Researcher: The target is 4-amino-4-deoxychorismate lyase from Tannerella.

Target sequence: MFLETIRIQDGHAHHVADHIDRMRRTALHFGFTAPALPADLDALVPHDLRTGIVRCRIVYDHTLREITFTPYRRRRLERLIAVDAGAMDYAFKYADRSPLERPNLQLSEADELLFVRGGYVTDTSYTNLILRRGQELFTPDTFLLDGTCRRRLLRAAQVRTAQVRLSDLPAYDELLLVNAMMPLGEALRLPVTSVVTDFFTFAP

Starting minibinder: GETTTIIIIKEDGKVRGYLVVDDDGPPKLVLYGVDPETEQEILEELRELWEEIKDELSPEEVREALRELAEEKLEELEQ

Predicted complex (target, then binder):
């Protein structure tokens, strides 16, 4: 089973076509036909959730399974904890998110994981990474998940791809964390010094 | 409540209807190709179960129990 996370703003779903495109790419890879989303997703938004930002979570496989609407609350992050991704596969947005978890690290609510593979930065557990150097924006080509927001930014030429080693981070001014719920103008912004390497080890 | 979940009800891989479950309200049910009286009877059974378990189980466990009962009732109609 797979997920899509769709931003609802003031009762209106954003970028639905990009989410349908990802569903079709996932279905093609795994050899099934992507299920149709309801033609009018906005009409399904509960009456009491038609103001502000709401997360619409779609669970699907060859059929549509669940649609969940939840008020969206932004996290306040202080640290990114660098960890080895190892052989983890999250190239598709699986409903099972356990590969993205590190329970032994006992993270606080202000902590988030930054996955590193072969010395290169990738994603956090729920965002793609954008790196700012002056007025230039870069995104790792070593991503784990090719997020819909990341793809839009590249199509619009708002960011360029880069190979970014963990050791390269001090050359950048700022990290911006993006996903479908947090587009570039609403990214979570952190100084590069927020990355903590004290827990970084190679996974077996 | 704060969270609303639409659960797709299936039989033999075919979509047969859906449940609407929010955090603190009774479930709602829509079944395709089922007469309204039968649909209402199944909904009443779902609401009786919900009243019994809503304060005893987690929201996820409540949703799973309601889905299972709805699917069981649909299987009984296909005999």
């Amino acid at each position: 089973m797979f997920l899509e996370t769709i931003r609802i703003q003031d009762g209106h779903a954003h970028h639905v076509a990009d989410h349908i495109d990802r569903m079709r790419r996932t279905a093609l890879h795994f050899g099934f036909t992507a299920p149709a989303l309801p033609a009018d997703l906005d009409a399904l938004v509960p009456h009491d959730l038609r103001t502000g930002i709401v997360r619409c979570r779609i669970v699907y496989d060859h059929t549509l399974r669940e649609i969940t609407f939840t008020p969206y609350r932004r996290r306040r992050l202080e640290r990114l904890i660098a960890v080895d991704a190892g052989a983890m596969d999250y190239a598709f947005k699986y409903a099972d998110r356990s590969p993205l978890e590190r329970p032994n690290l006992q993270l606080s609510e202000a902590d988030e994981l930054l996955f590193v593979r072969g010395g290169y930065v990738t994603d956090t557990s729920y965002t793609n990474l954008i790196l700012r150097r002056g007025q230039e924006l870069f995104t790792p080509d070593t991503f784990l998940l090719d997020g819909t927001c990341r793809r839009r930014l590249l199509r619009a030429a708002q960011v360029r791809t880069a190979q970014v080693r963990l050791s390269d981070l001090p050359a950048y001014d700022e990290l911006l964390l993006v996903n479908a719920m947090m587009p570039l103008g609403e990214a979570l912004r952190l100084p590069v010094t927020s990355v903590v390497t004290d827990f970084f080890t190679f996974a077996p | 409540g704060e969270t609303t979940t639409i659960i797709i009800i299936k039989e033999d891989g075919k979509v047969r209807g859906y449940l609407v479950v929010d955090d603190d309200g009774p479930p709602k049910l829509v079944l395709y190709g089922v007469d309204p009286e039968t649909e209402q009877e199944i909904l009443e059974e779902l609401r009786e179960l919900w009243e019994e378990i809503k304060d005893e189980l987690s929201p996820e466990e409540v949703r799973e129990a309601l889905r299972e009962l709805a699917e069981e009732k649909l299987e009984e109609l296909e005999q």

All structures and outcomes here are model predictions, not experimental results.

What does I6E/I8L/G13L do, in the binder's first strand and the following loop?

Modeller: The predicted effect is strongly negative. Binder I6 rests against target L44, I8 against target L64 and R65, and both pair their backbones with a target strand. The variant has no reliable placement. A charge in a hydrophobic contact could be responsible, but the mutations are not separated.

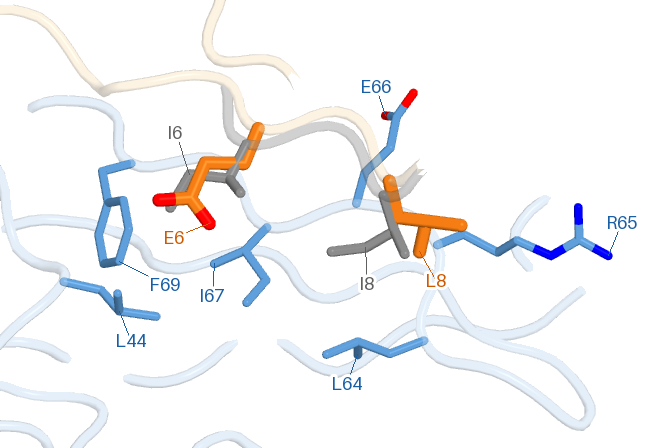
I6E/I8L overlaid on the template's pose near target L44, L64 and R65, with old side chains gray, new ones orange and target residues blue. Only one of the repeated predictions is pictured each time, with dashes for its possible hydrogen bonds; the text goes by what most predictions agree on, which may be fewer bonds.

Researcher: And T5V, in that first strand?

Modeller: It is heavily disfavored by the calculation. Binder T5 touches target E66 and hydrogen-bonds to target T68. Valine is similar in size but lacks the hydroxyl, which may be why the pose becomes uncertain.

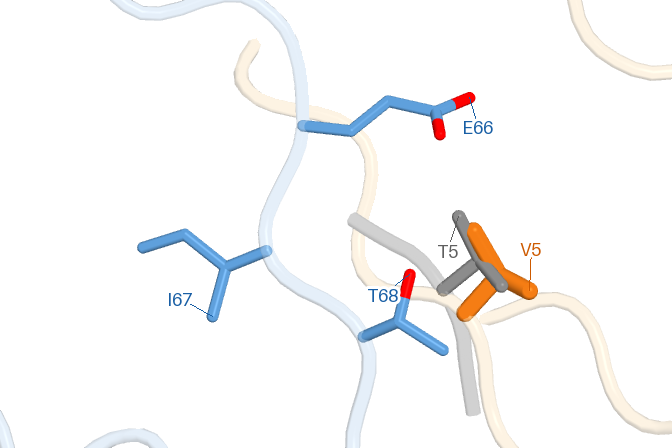
T5V beside target E66, I67 and T68.

Researcher: What about E2D/T4M/I6R, running from the opening loop into the strand?

Modeller: The modelled interface deteriorates sharply, leaving no dependable pose. In the template, binder E2 only grazes the target, while T4 and I6 lie against target P46 and L44. Longer side chains, especially charged arginine, may fit that nonpolar patch poorly.

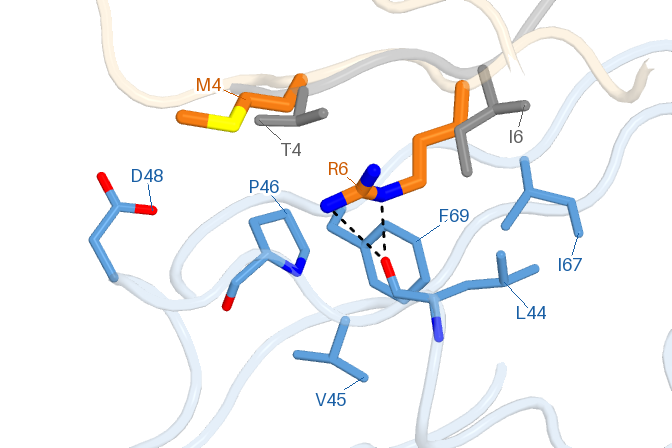
T4M/I6R near target L44, P46, I67 and F69.

Researcher: How does I8D fare alone?

Modeller: It is predicted to be very damaging. Binder I8's packing on target L64 and R65 gives way to an uncertain placement. Aspartate is short, charged and a poor strand former, so both packing and backbone pairing probably suffer.

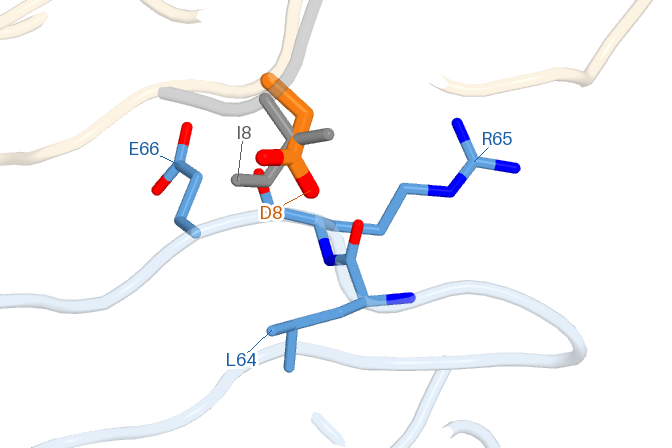
I8D overlaid on the template's pose beside target L64, R65 and E66.

Researcher: And K10R, in the loop after the strand?

Modeller: It is predicted to be tolerated, with no real gain, so the starting design remains the template. Binder K10 hydrogen-bonds to target T63, near the like-charged target R65. Arginine still touches T63 but bonds to the backbone of target L64, apparently an even trade.

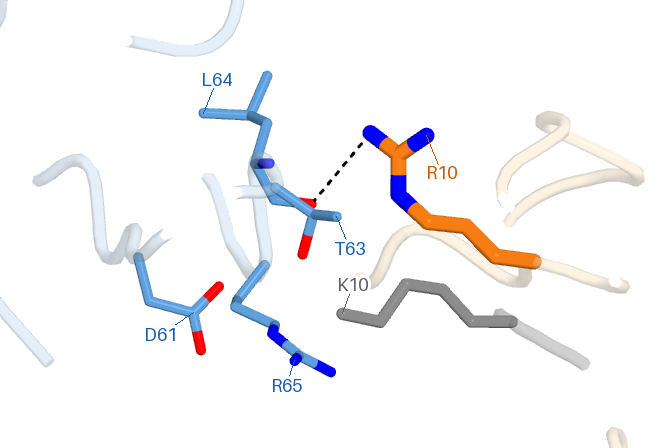
K10R near target T63, L64 and R65.

Researcher: What does E2D do by itself?

Modeller: The predicted effect is neutral, and it is not kept. Binder E2 brushes target L49, F69 and P71. Aspartate settles against P71 but approaches the negative target D48, so packing and repulsion may cancel.

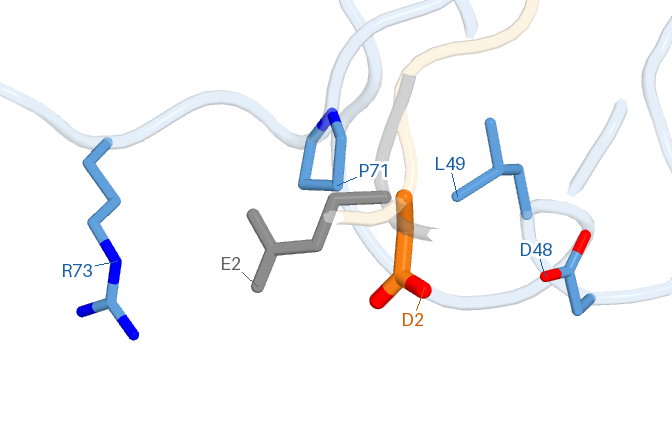
E2D near target D48, L49 and P71.

Researcher: What about T5V/I9T/P27S, in the first and third strands?

Modeller: The modelled interface improves greatly, and this becomes the template. The binder shifts: V5 takes over from I6 in pairing with the backbone of target I67, and T3 replaces T4 against target P46. Binder T4 gives up its backbone bond to target F69, while E2 now lies on target T68 and hydrogen-bonds to target T70. This suggests the strand has slipped by one residue.

Binder T9 only skims target R65, where I9 had no stable contact, and position 27 has none before or after. Since T5V alone is damaging, its effect seems to depend on its companions, and no single mutation can be credited.

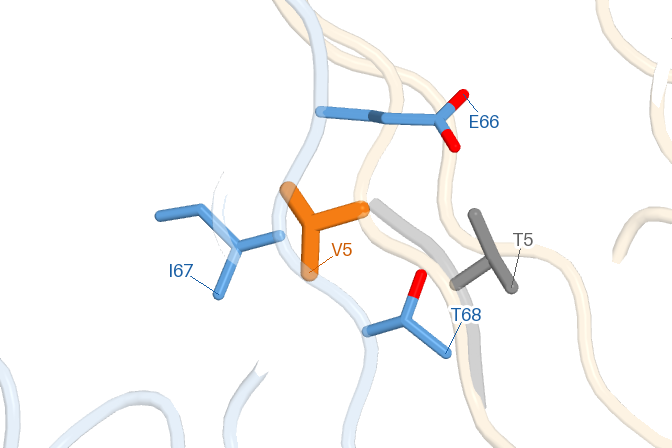
T5V with target E66, I67 and T68.

Researcher: On that template, what does A70V do in the second helix?

Modeller: It is predicted to be advantageous and is carried forward. Neither alanine nor valine makes lasting contact with the target. Elsewhere, binder T9 gains packing on target T63, while binder R67 loses its salt bridge to target E66 and nears target R65. These contacts do not readily explain the gain.

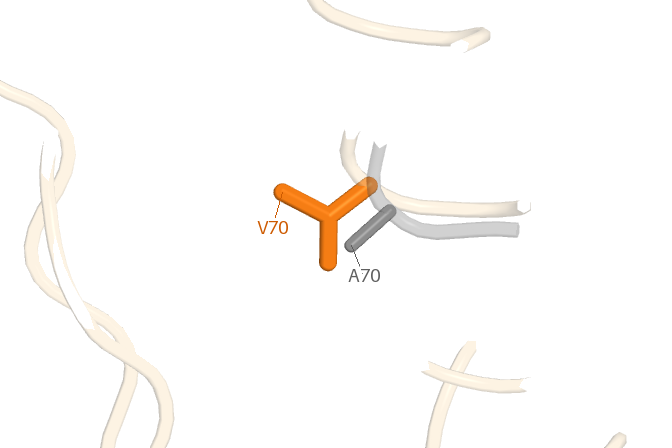
A70V, with no target residue close enough to draw.

Researcher: And I7D, back in the first strand?

Modeller: The predicted effect is severely negative. In the shifted strand, binder I7 covers target L64 and R65 and pairs with R65's backbone. Aspartate leaves no convincing pose. This echoes I8D and suggests that the site wants a hydrophobic side chain, whichever binder position supplies it.

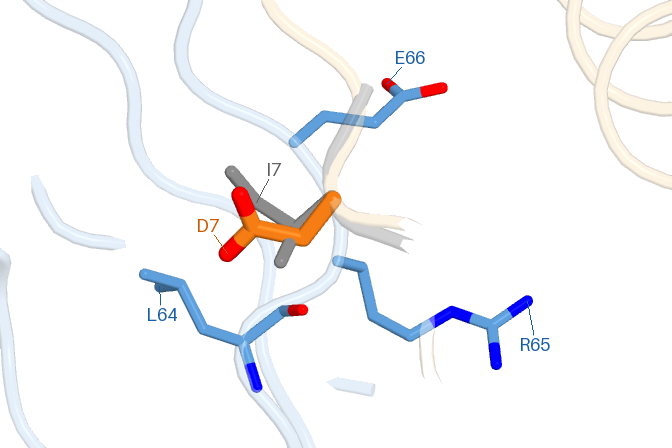
I7D overlaid on the template's pose near target L64, R65 and E66.

Researcher: How about E2F/I6L/R63K, spanning loop, strand and second helix?

Modeller: That variant is strongly disfavored by the calculation. Binder F2 still lies on target T68 and T70 but loses glutamate's hydrogen bond. Binder K63 retains the salt bridge to target E66 without arginine's packing, and L6 now touches E66. Binder E60 also approaches that negative charge, and T9 leaves target T63. Any of these changes might contribute.

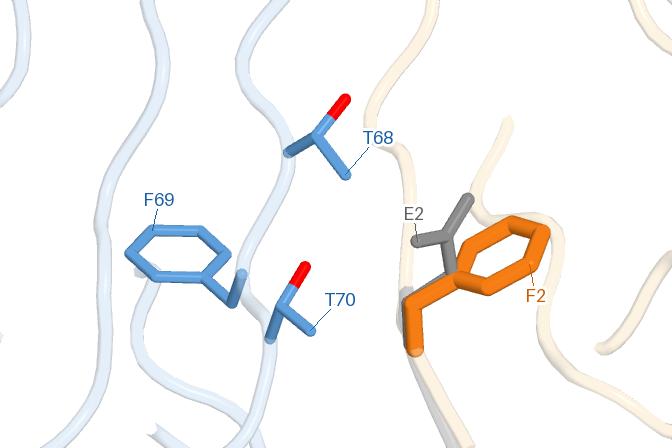
E2F beside target T68, F69 and T70.

Researcher: What does T4N do in the strand?

Modeller: The modelled interface deteriorates markedly. Binder T4 rests on target E66 and hydrogen-bonds to target T68. Asparagine bonds to both, and its strand neighbours gain packing, but binder E2 loses its bond to target T70 and T9 its contact with target T63. Threonine's branched, strand-favoring shape may matter more than added hydrogen bonding.

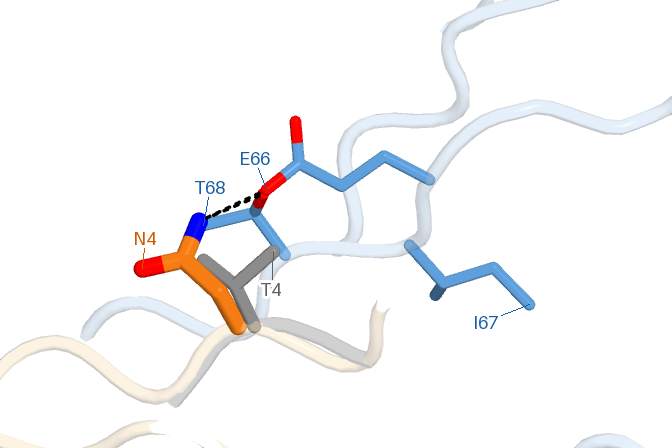
T4N beside target E66, I67 and T68.

Researcher: And T4D?

Modeller: It too is predicted to be highly damaging, and the binder cannot be placed with confidence. Aspartate removes threonine's branching and hydroxyl, and probably repels target E66.

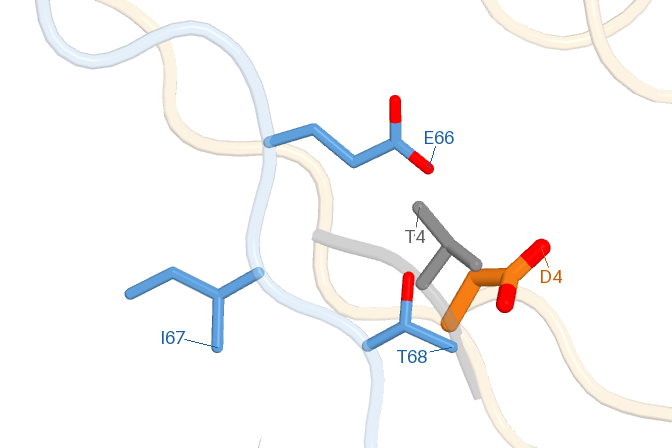
T4D near target E66, I67 and T68.

Researcher: What happens with T4S/R63T/R67L, in the strand and second helix?

Modeller: The predicted effect is strongly negative, and the binder adopts another pose. Its S4 bonds to target T70 instead of T68. Binder T63 and L67 both touch target E66, but the arginines' salt bridge to E66 and hydrogen bond to the backbone of target R65 are gone. Either the strand or the helix changes could be responsible.

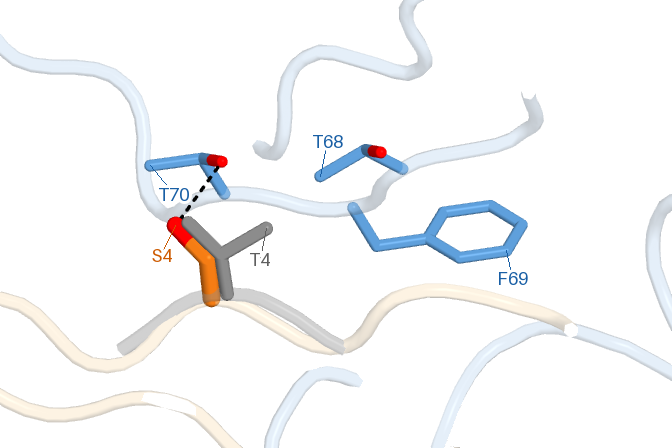
T4S near target T68, F69 and T70, with the old binder overlaid on the new pose.

Researcher: And G1M/T3V/T9E, around the ends of the first strand?

Modeller: It is heavily disfavored by the calculation, for reasons the contacts leave unclear. Binder M1 meets target D48 and L49, whereas glycine hardly touches the surface. Binder V3 preserves the contact with target P46 and backbone pairing with target F69. Binder E9 stays on target T63 and adds a bond to target L64's backbone. Extra contacts need not make a better design.

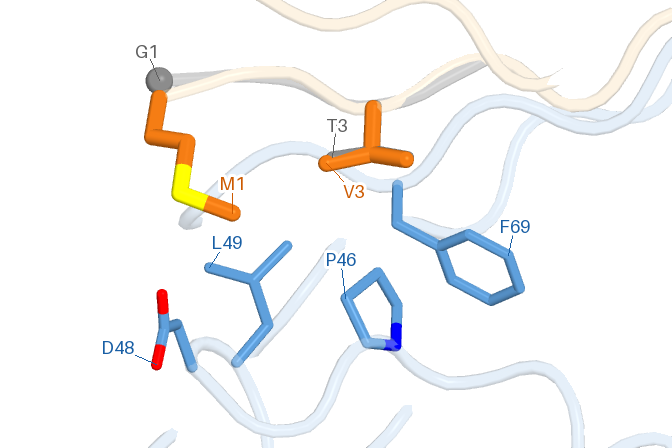
G1M/T3V near target P46, D48, L49 and F69.

Researcher: What about I7V/E64Y/R67Y, in the strand and second helix?

Modeller: The modelled interface deteriorates badly, with no trustworthy pose. Valine shortens the side chain covering target L64 and R65. Bulky tyrosines replace binder E64, which only grazes target R65, and binder R67, which bonds to its backbone. Reduced packing, lost bonding and crowding are all plausible causes.

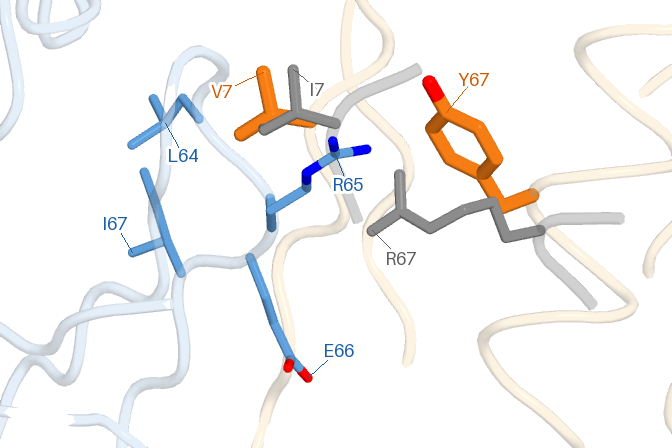
I7V/R67Y near target L64, R65, E66 and I67.

Researcher: And G1L/E2D/R63E, in the opening loop and second helix?

Modeller: This is predicted to be very damaging, and the placement is again uncertain. Reversing binder R63's charge probably turns attraction to target E66 into repulsion. E2D was tolerated earlier, but binder E2 now bonds to target T70, which aspartate may not reach. Leucine's role at the lightly engaged first position is unknown.

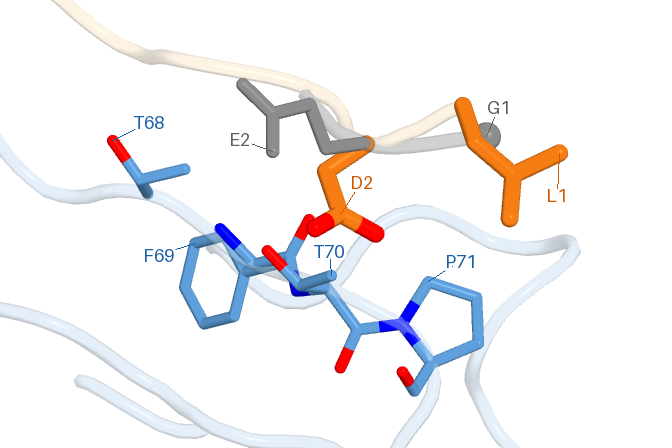
G1L/E2D overlaid on the template's pose near target T68, F69, T70 and P71.

Researcher: Which design comes out best overall?

Modeller: T5V/I9T/P27S/A70V, which is strongly favored by the calculation over the start and has a confidently predicted interface.

Final sequence: GETTVIIITKEDGKVRGYLVVDDDGPSKLVLYGVDPETEQEILEELRELWEEIKDELSPEEVREALRELVEEKLEELEQ

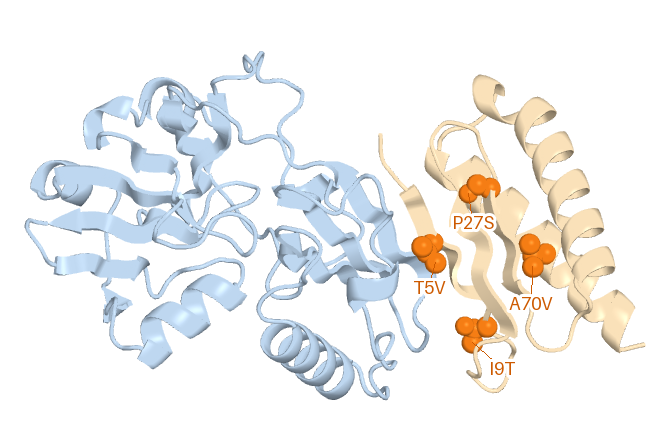
The final complex, with the target pale blue, the binder pale orange and the T5V/I9T/P27S/A70V side chains as orange spheres.

Researcher: So what does this target want from a binder?

Modeller: The predictions favor a strand paired with the target's own, joining the backbones of binder T3, V5 and I7 to target F69, I67 and R65. They favor hydrophobic isoleucine at binder position 7 against target L64 and R65, and threonine at position 4, touching target E66 and bonding to T68. Binder T3 and T9 flank these, on target P46 and T63.

Less certainly, since the evidence comes from combined mutations, they favor glutamate at binder position 2 reaching target T70, and arginines at binder 63 and 67 engaging target E66 and the backbone of target R65. Valine is preferred at binder 70 despite making no steady target contact.

They disfavor aspartate facing target L64, and asparagine or aspartate at binder 4. These preferences appear tied to the strand's alignment, so a mutation is best judged by the target residues it faces in the current pose.